Designing a minibinder against a putative Paenibacillus methyltransferase

The target is a putative methyltransferase from Paenibacillus, possibly a single domain of it.

Target sequence: MGAKPIKRHFFTKDSVKHYSQIQRTGDILPKPARIIVSKDYWSDVGGWRGWETISIYDKKFEDWEYAYAVYDEILRRADPGSVKER

Starting minibinder: MLKKVRAALRELRDEGAKEAVIDLPSGSYIYIYLEPNGGALVLKGEPNESVEDAKERLQDLTEDNPDAKPKELTPETEEKAVAFIMHQVEKHQ

Structure prediction before any mutation:
């Protein structure tokens, strides 16, 4: 486990649970900011049930101000009232 | 990888472990939590997500979904659990 995330949120979109992070990367930069968003869903695979996670967004950014704007837009599109900071 | 998965499940089933972590080359990991009733919950931890944060996410997901009832981890269910976890490993290697 490398750098800690700067912000983390849980939210739903179309009733699907999402987990988002904006992080400082451990890489020597030009792109110090990273945003990851994933979906978690309950699944049955071969008769065993568990959480599956799909990564739907994983991008690095050169500009922190732009990265924060992208992150805020992701949260703005969430289902109303669903965003929780963690 | 298969040997690590089997070892982790056996630690949970037979050796009193309550949780296990299997690191993946991608920087993700597989987190396994054993409930007091013997049900095993599986979640993929994201890169740079601490195990503590993954446990919290798993708890939130499970609390918000009352139908998310895991299978009990027993000698009879072990191969299905291995298959499920290997499916996650293969997706996220």
């Amino acid at each position: 486990m490398g750098a800690k995330p700067i912000k983390r949120h849980f939210f739903t979109k179309d009733s699907v649970k999402h987990y988002s992070q904006i992080q400082r990367t451990g890489d020597i930069l030009p792109k110090p900011a990273r945003i990851i968003v994933s979906k978690d869903y309950w699944s049955d695979v071969g008769g065993w049930r568990g959480w599956e996670t799909i990564s739907i967004y994983d991008k690095k950014f050169e500009d922190w101000e732009y990265a924060y704007a992208v992150y805020d837009e992701i949260l703005r599109r969430a289902d109303p009232g669903s965003v929780k900071e963690r | 990888m298969l040997k690590k998965v089997r070892a982790a499940l056996r630690e949970l089933r037979d050796e009193g472990a309550k949780e296990a972590v299997i690191d993946l080359p991608s920087g993700s990991y597989i987190y396994i939590y054993l409930e007091p009733n013997g049900g095993a919950l599986v979640l993929k931890g994201e890169p740079n997500e601490s195990v503590e944060d993954a446990k919290e996410r798993l708890q939130d997901l499970t609390e918000d979904n009352p139908d998310a009832k895991p299978k009990e981890l027993t000698p009879e269910t072990e191969e299905k659990a291995v298959a499920f976890i290997m499916h996650q490993v293969e997706k996220h290697q």

All structures and effects on binding here are computed, not measured, and reflect how a structure prediction model judges the interface.

Q: With the starting design as the reference, what does the binder loop mutation K69F do?

A: The ranking hardly moves, and the reference stays. Lysine only grazes the target's W42 and R49, and phenylalanine does the same, so the aromatic ring appears to find no surface to settle against.

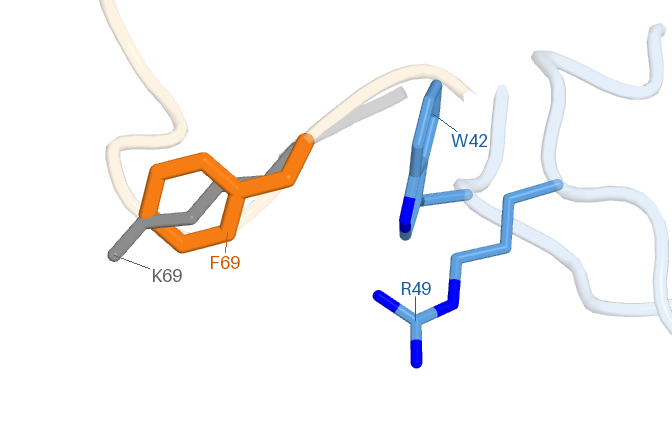
K69F beside target W42 and R49, with the old side chain in gray, the new one in orange and target residues in blue. These views use one predicted model apiece and draw its polar contacts as dashes; the discussion ignores those that don't recur across predictions.

Q: What about L58A/K91R, in the binder's second and third helices?

A: This variant ranks worse and is dropped. Leucine 58 rests against target W51, which the shorter alanine scarcely reaches. Arginine 91 preserves the salt bridge to target E52, although binder Q88 loses its hydrogen bond to that glutamate. Reduced hydrophobic contact is a plausible cost, but the mutations are not tested separately.

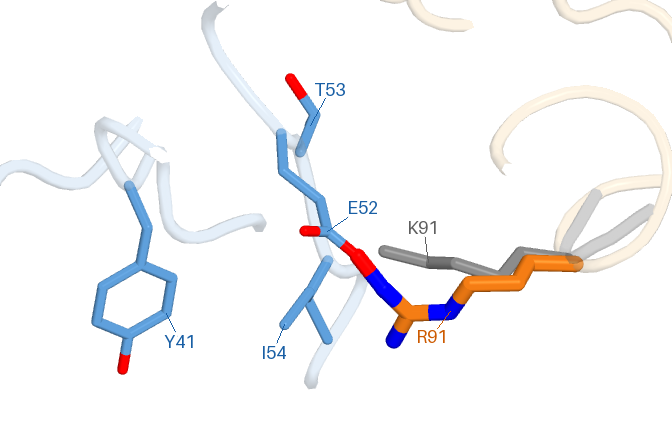
K91R with target Y41, E52, T53 and I54.

Q: How does R57M, in the second helix, fare?

A: The calculation strongly disfavors it, and it is discarded. The arginine lies against target F10 and Y19 and forms a salt bridge with target D40. With methionine, the model cannot place the binder reliably. Methionine is long and flexible but uncharged, which suggests that the pairing with D40 matters.

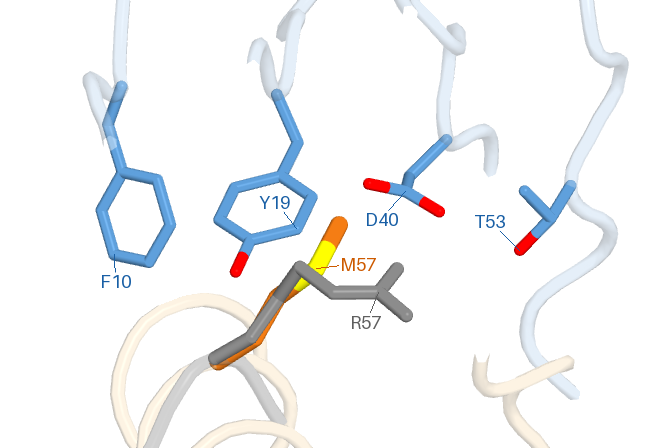
R57M laid onto the earlier design's pose, with target F10, Y19, D40 and T53.

Q: What follows from the two loop mutations P47M/A68K?

A: Predicted affinity is about the same, so neither is kept. Proline 47 sits against target I36 and hydrogen-bonds through its backbone to target Q23, whereas methionine only skims that region. Lysine 68 touches target W42 as alanine did. Binder L43, L58 and T62 also lose contact with target W51, at no evident net cost.

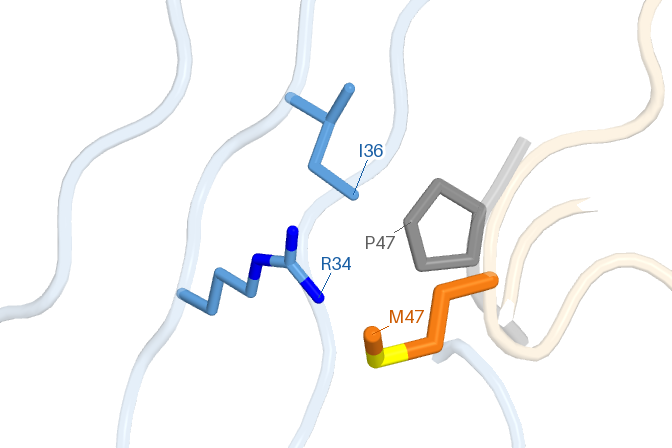
P47M with target R34 and I36.

Q: Back in the loop at position 69, what does K69H do?

A: It ranks level with the reference, which stands. Like lysine and phenylalanine, histidine makes only glancing contact with target W42 and R49. Such different side chains giving the same result suggests that this one contributes little.

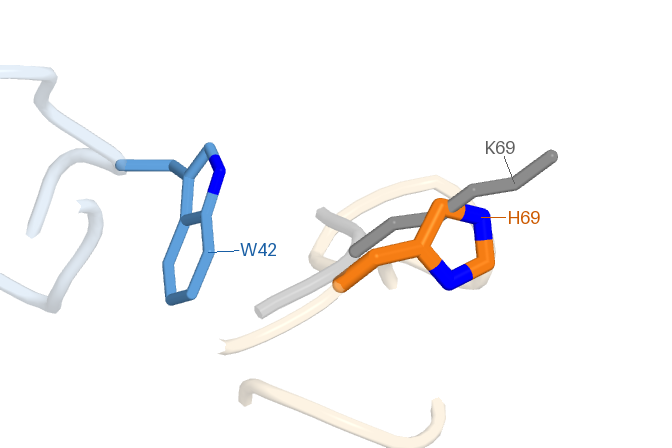
K69H next to target W42.

Q: Where does D60M/A81Y, in the second and third helices, land?

A: It ranks worse and is left behind. Methionine 60 still touches target F10 but cannot make the aspartate's salt bridge to target R86. Tyrosine 81 meets target W48 as alanine did, while nearby binder K80 loses contact with target G47 and binder H87 loses its hydrogen bond to target E52. The missing charge, the added bulk or both could be responsible.

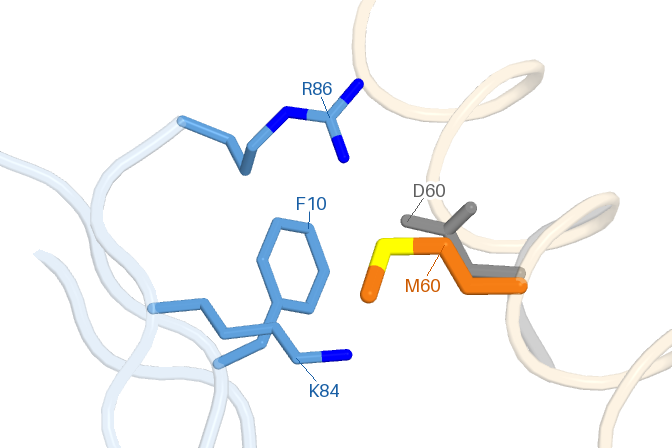
D60M with target F10, K84 and R86.

Q: What happens with E49W/R57K, in a loop and the second helix?

A: The calculation has no real preference, and the reference is unchanged. Lysine 57 retains the arginine's contacts with target F10 and Y19 and its salt bridge to target D40, which fits the idea that positive charge is what counts here. Tryptophan 49 keeps the glutamate's packing and hydrogen bond with target Y19 and adds a bond to target Q21. Meanwhile, binder residues 46 and 47 lose their hydrogen bonds to target S38 and Q23.

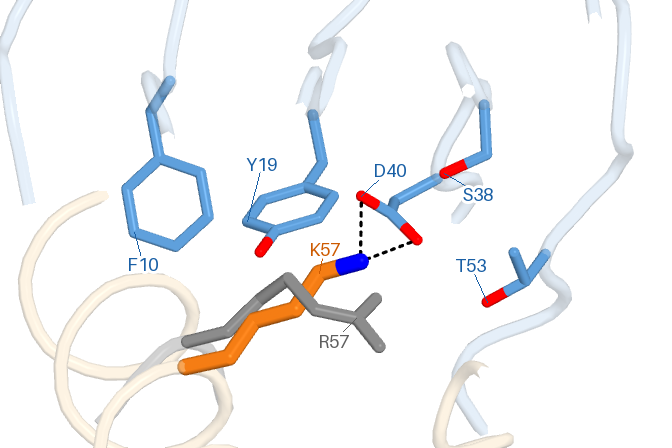
R57K with target F10, Y19, S38, D40 and T53.

Q: And E56L/R57P, side by side in the second helix?

A: This pair ranks far worse and is rejected. Glutamate 56 is only loosely near target R8 and R86, but arginine 57 supplies the salt bridge to target D40. No dependable binding arrangement emerges for the variant. Proline removes the charge and tends to break helices, so it is the likelier cause, though the leucine's share is unknown.

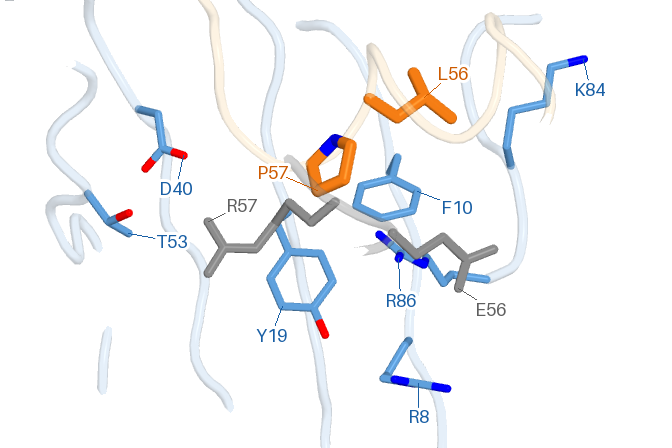
R57P and E56L with target R8, F10, Y19, D40 and R86.

Q: What does Y29F, on the binder's second strand, change?

A: Predicted affinity is essentially unaltered, and the mutation is not retained. Neither ring makes lasting contact with the target, so removing the hydroxyl costs no direct interaction. Elsewhere, binder L73 reaches target W48, while binder L58 and T62 slip away from target W51.

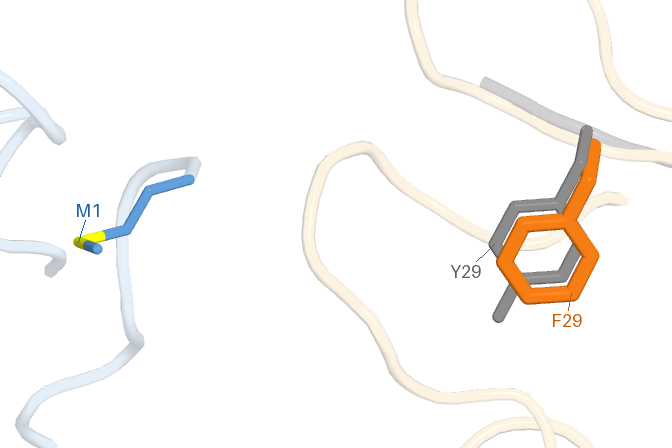
Y29F with target M1.

Q: How does A40R, on the third strand, compare?

A: It is disfavored, so alanine stays. Both side chains touch target W48, but arginine gains no salt bridge or hydrogen bond there, and binder Q88 loses its bond to target E52. A long, charged side chain may fit poorly beside this tryptophan, although the contacts do not settle the cause.

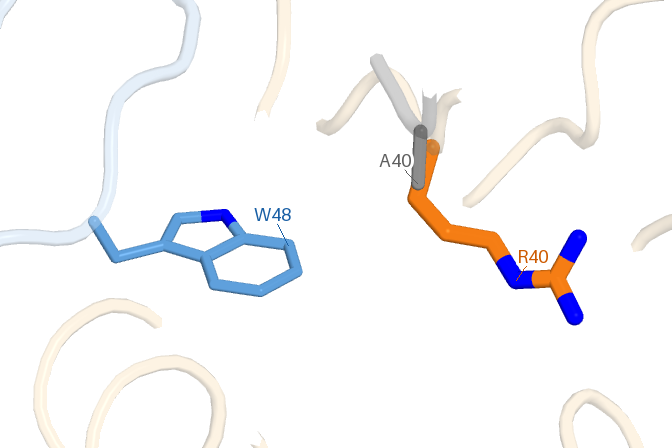
A40R beside target W48.

Q: What comes of the loop mutations E46H/K71N?

A: The variant ranks better and becomes the reference, carrying both mutations forward. Histidine 46 keeps the glutamate's hydrogen bond to target S38 and adds contact with target I36. Lysine 71 had placed its positive charge near target R49. Asparagine removes that likely repulsion, still touches target W48, and hydrogen-bonds to the backbone of target G47 and R49. Both changes make chemical sense, and this comparison cannot divide the credit.

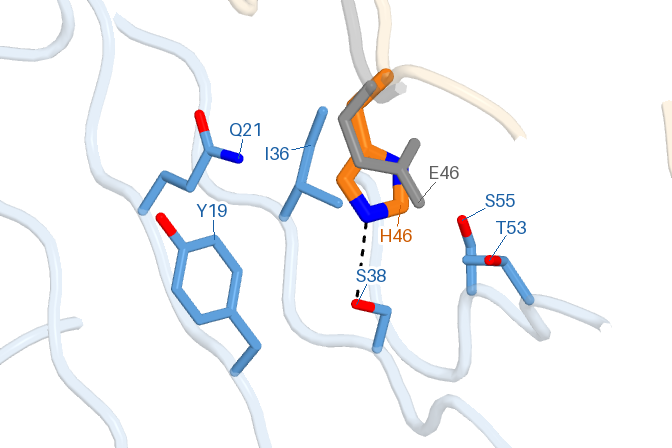
E46H with target Y19, Q21, I36, S38, T53 and S55.

Q: On this background, what does L58F/L61K in the second helix do?

A: Predicted affinity is much lower, and both leucines stay. Each had rested against target W51, with L61 also touching target D40. Phenylalanine 58 now contacts both, and lysine 61 forms a salt bridge with D40. However, binder L41 loses target W42, binder L43 loses W51, and the backbone hydrogen bond between binder V42 and W51 disappears. The new contacts seem to come at the expense of the third strand's fit against the target.

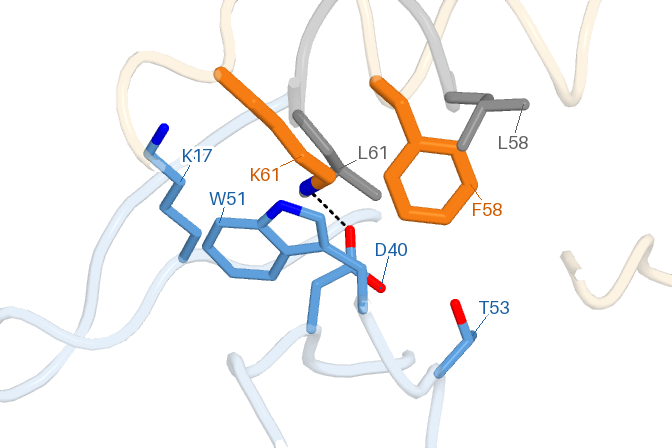
L61K and L58F with target K17, D40, W51 and T53.

Q: What is the result of L61F/F84Y, in the second and third helices?

A: The calculation disfavors it, leaving the reference in place. Phenylalanine 61 extends the leucine's contacts with target D40 and W51 to target F10 and K17. Tyrosine 84 covers target V45, W48 and G50 just as phenylalanine did, with no new hydrogen bond. Farther away, binder P47 and E49 lose their bonds to target Q23 and Q21. The larger side chains may shift the binder, but neither can be singled out.

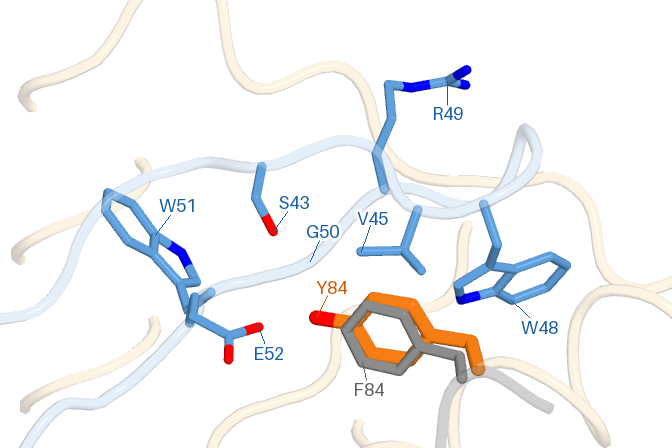
F84Y with target S43, V45, W48, G50 and E52.

Q: What about E49R, in the loop before the second helix?

A: It ranks far worse and is set aside. The glutamate touches and hydrogen-bonds to target Q21, whereas arginine finds no steady partner. Binder A40, L41 and H46 also lose their interactions with target W48, W42 and S38, respectively. Tryptophan was tolerated here alongside R57K, so a negative charge does not look essential. More likely, a positive one is unwelcome near a target face rich in lysine and arginine.

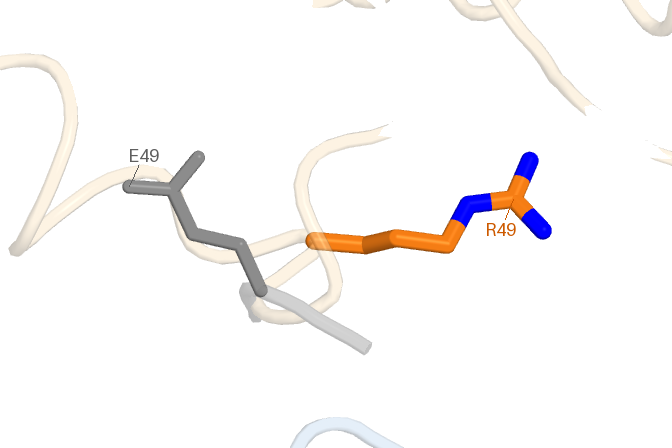
E49R with the old binder laid onto the new pose, where no target residue is close enough to be drawn.

Q: How does R57Y, in the second helix, turn out?

A: Predicted affinity is far lower, so arginine remains. Tyrosine keeps the contact with target Y19, reaches target F10 and T53, and hydrogen-bonds to target D40, but the salt bridge is gone. Broader contact evidently does not compensate. Every variant with an uncharged residue here ranks far worse, while the one with lysine holds level, pointing to a need for positive charge opposite D40.

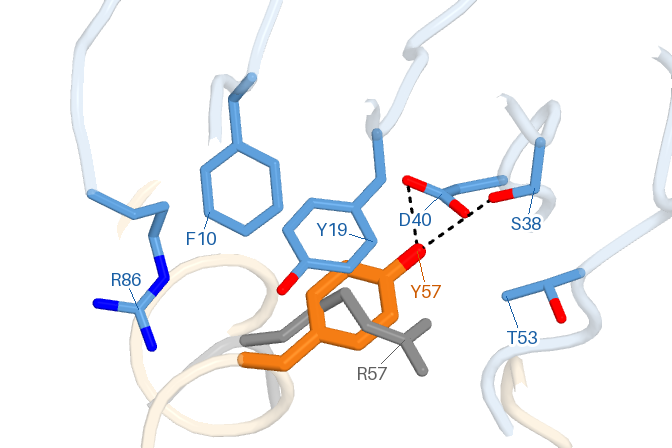
R57Y with target F10, Y19, S38, D40 and T53.

Q: What does the loop mutation H46L do?

A: It ranks about the same, and histidine is retained. Leucine gives up the contact with target I36 and the hydrogen bond to target S38, lying against target Y19 and S38 instead. That hydrogen bond therefore appears dispensable, at least when other packing takes its place.

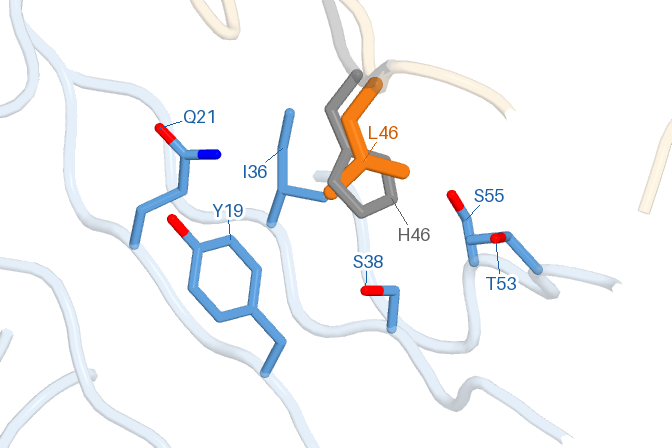
H46L with target Y19, Q21, I36 and S38.

Q: And N71D, in the loop before the third helix?

A: There is no clear shift in predicted affinity, so asparagine stays. Aspartate keeps the contact with target W48 and the hydrogen bond to the backbone of target R49. It trades the bond to target G47 for a salt bridge with R49, apparently an even exchange.

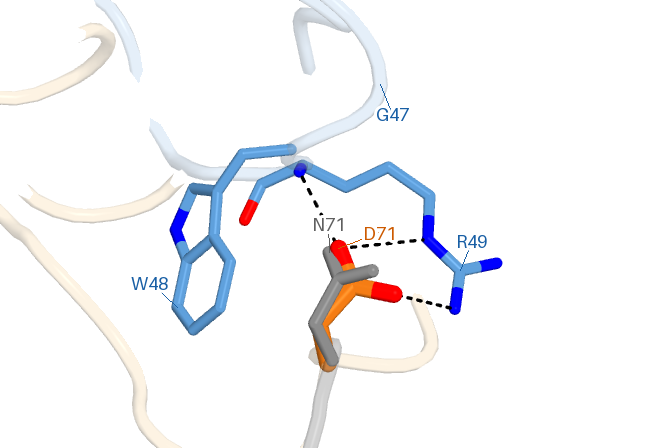
N71D with target G47, W48 and R49.

Q: What happens with K44P, on the third strand?

A: The calculation strongly favors it, and it joins E46H/K71N in a new reference. Lysine hardly reaches target T53, whereas proline sits against it. Binder P47 switches its backbone hydrogen bond from target Q23 to R34, and binder H46 lets go of target S38. In the second helix, R57 gains a hydrogen bond to target T53 and D60 a salt bridge to target R8. Proline restricts the backbone, so it may set the following loop and helix in a better position.

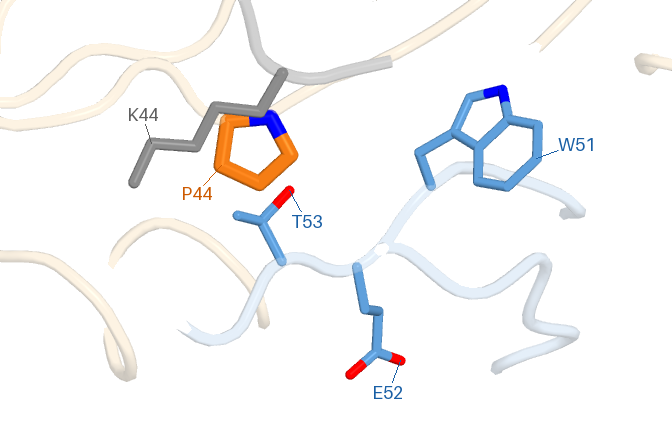
K44P with target W51, E52 and T53.

Q: How does V42A/H46Y, on the third strand and the following loop, fare?

A: It ranks far worse, and the reference holds. Alanine 42 preserves the backbone hydrogen bond to target W51. Tyrosine 46 keeps the contact with target I36, reaches target T53 and hydrogen-bonds to target S38. Yet binder P47 loses its bond to target R34, and binder D60 loses target R8 and Y19. Alanine may support the strand less well than valine, or tyrosine may displace the loop, and the pair leaves this unresolved.

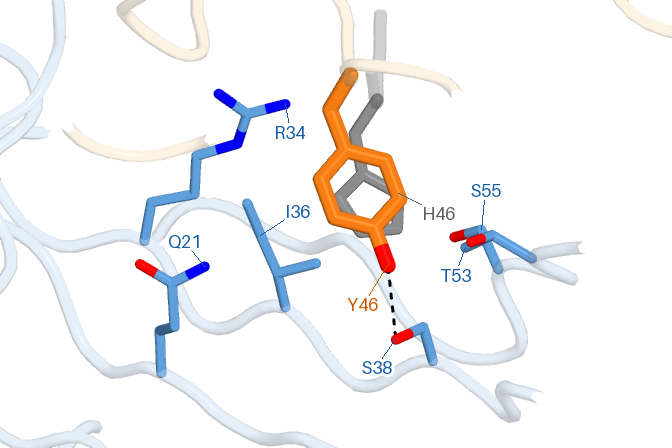
H46Y with target Q21, R34, I36, S38 and T53.

The best design overall is K44P/E46H/K71N, which ranks far better than the start and has a confidently predicted interface.

Final sequence: MLKKVRAALRELRDEGAKEAVIDLPSGSYIYIYLEPNGGALVLPGHPNESVEDAKERLQDLTEDNPDAKPNELTPETEEKAVAFIMHQVEKHQ

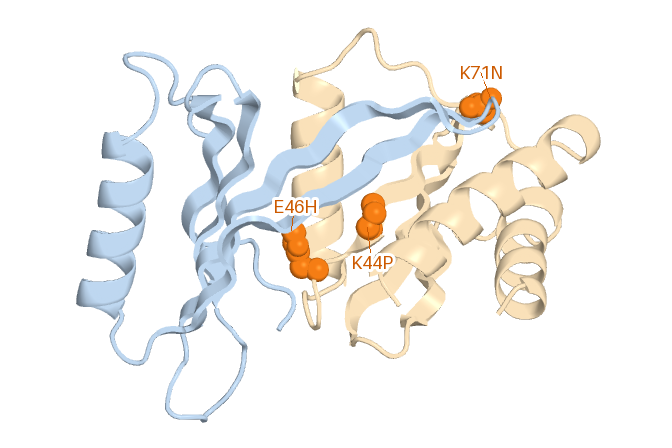
The whole final complex, with the target in pale blue, the binder in pale orange and side chains that differ from the start as orange spheres.

So what does this target want from a binder? The predictions favor a strand that hydrogen-bonds through the backbone of binder V42 to target W51, with hydrophobic cover for the target's tryptophans. Binder L41 meets W42, binder L43 and L61 meet W51, and binder A40, A81 and F84 meet W48. Proline is favored at binder position 44, against target T53.

In the second helix, the predictions favor a positive charge at binder position 57, opposite target D40. Acidic binder residues E56, D60, E63 and D64 complement the target's basic patch of R8, K17, K84 and R86. Binder position 71 suits a short polar side chain, asparagine or aspartate, that can bond to the backbone around target R49. Position 46 accepts histidine or leucine, and the side chain at 69 seems to matter little.

The calculations argue against an uncharged residue at binder position 57 and against arginine at 40 or 49. Replacing V42, L58, D60 or L61 also calls for caution, though that evidence comes only from paired mutations. Extra local contact is not favored for its own sake, since several variants that add it lose interactions elsewhere and have lower predicted affinity.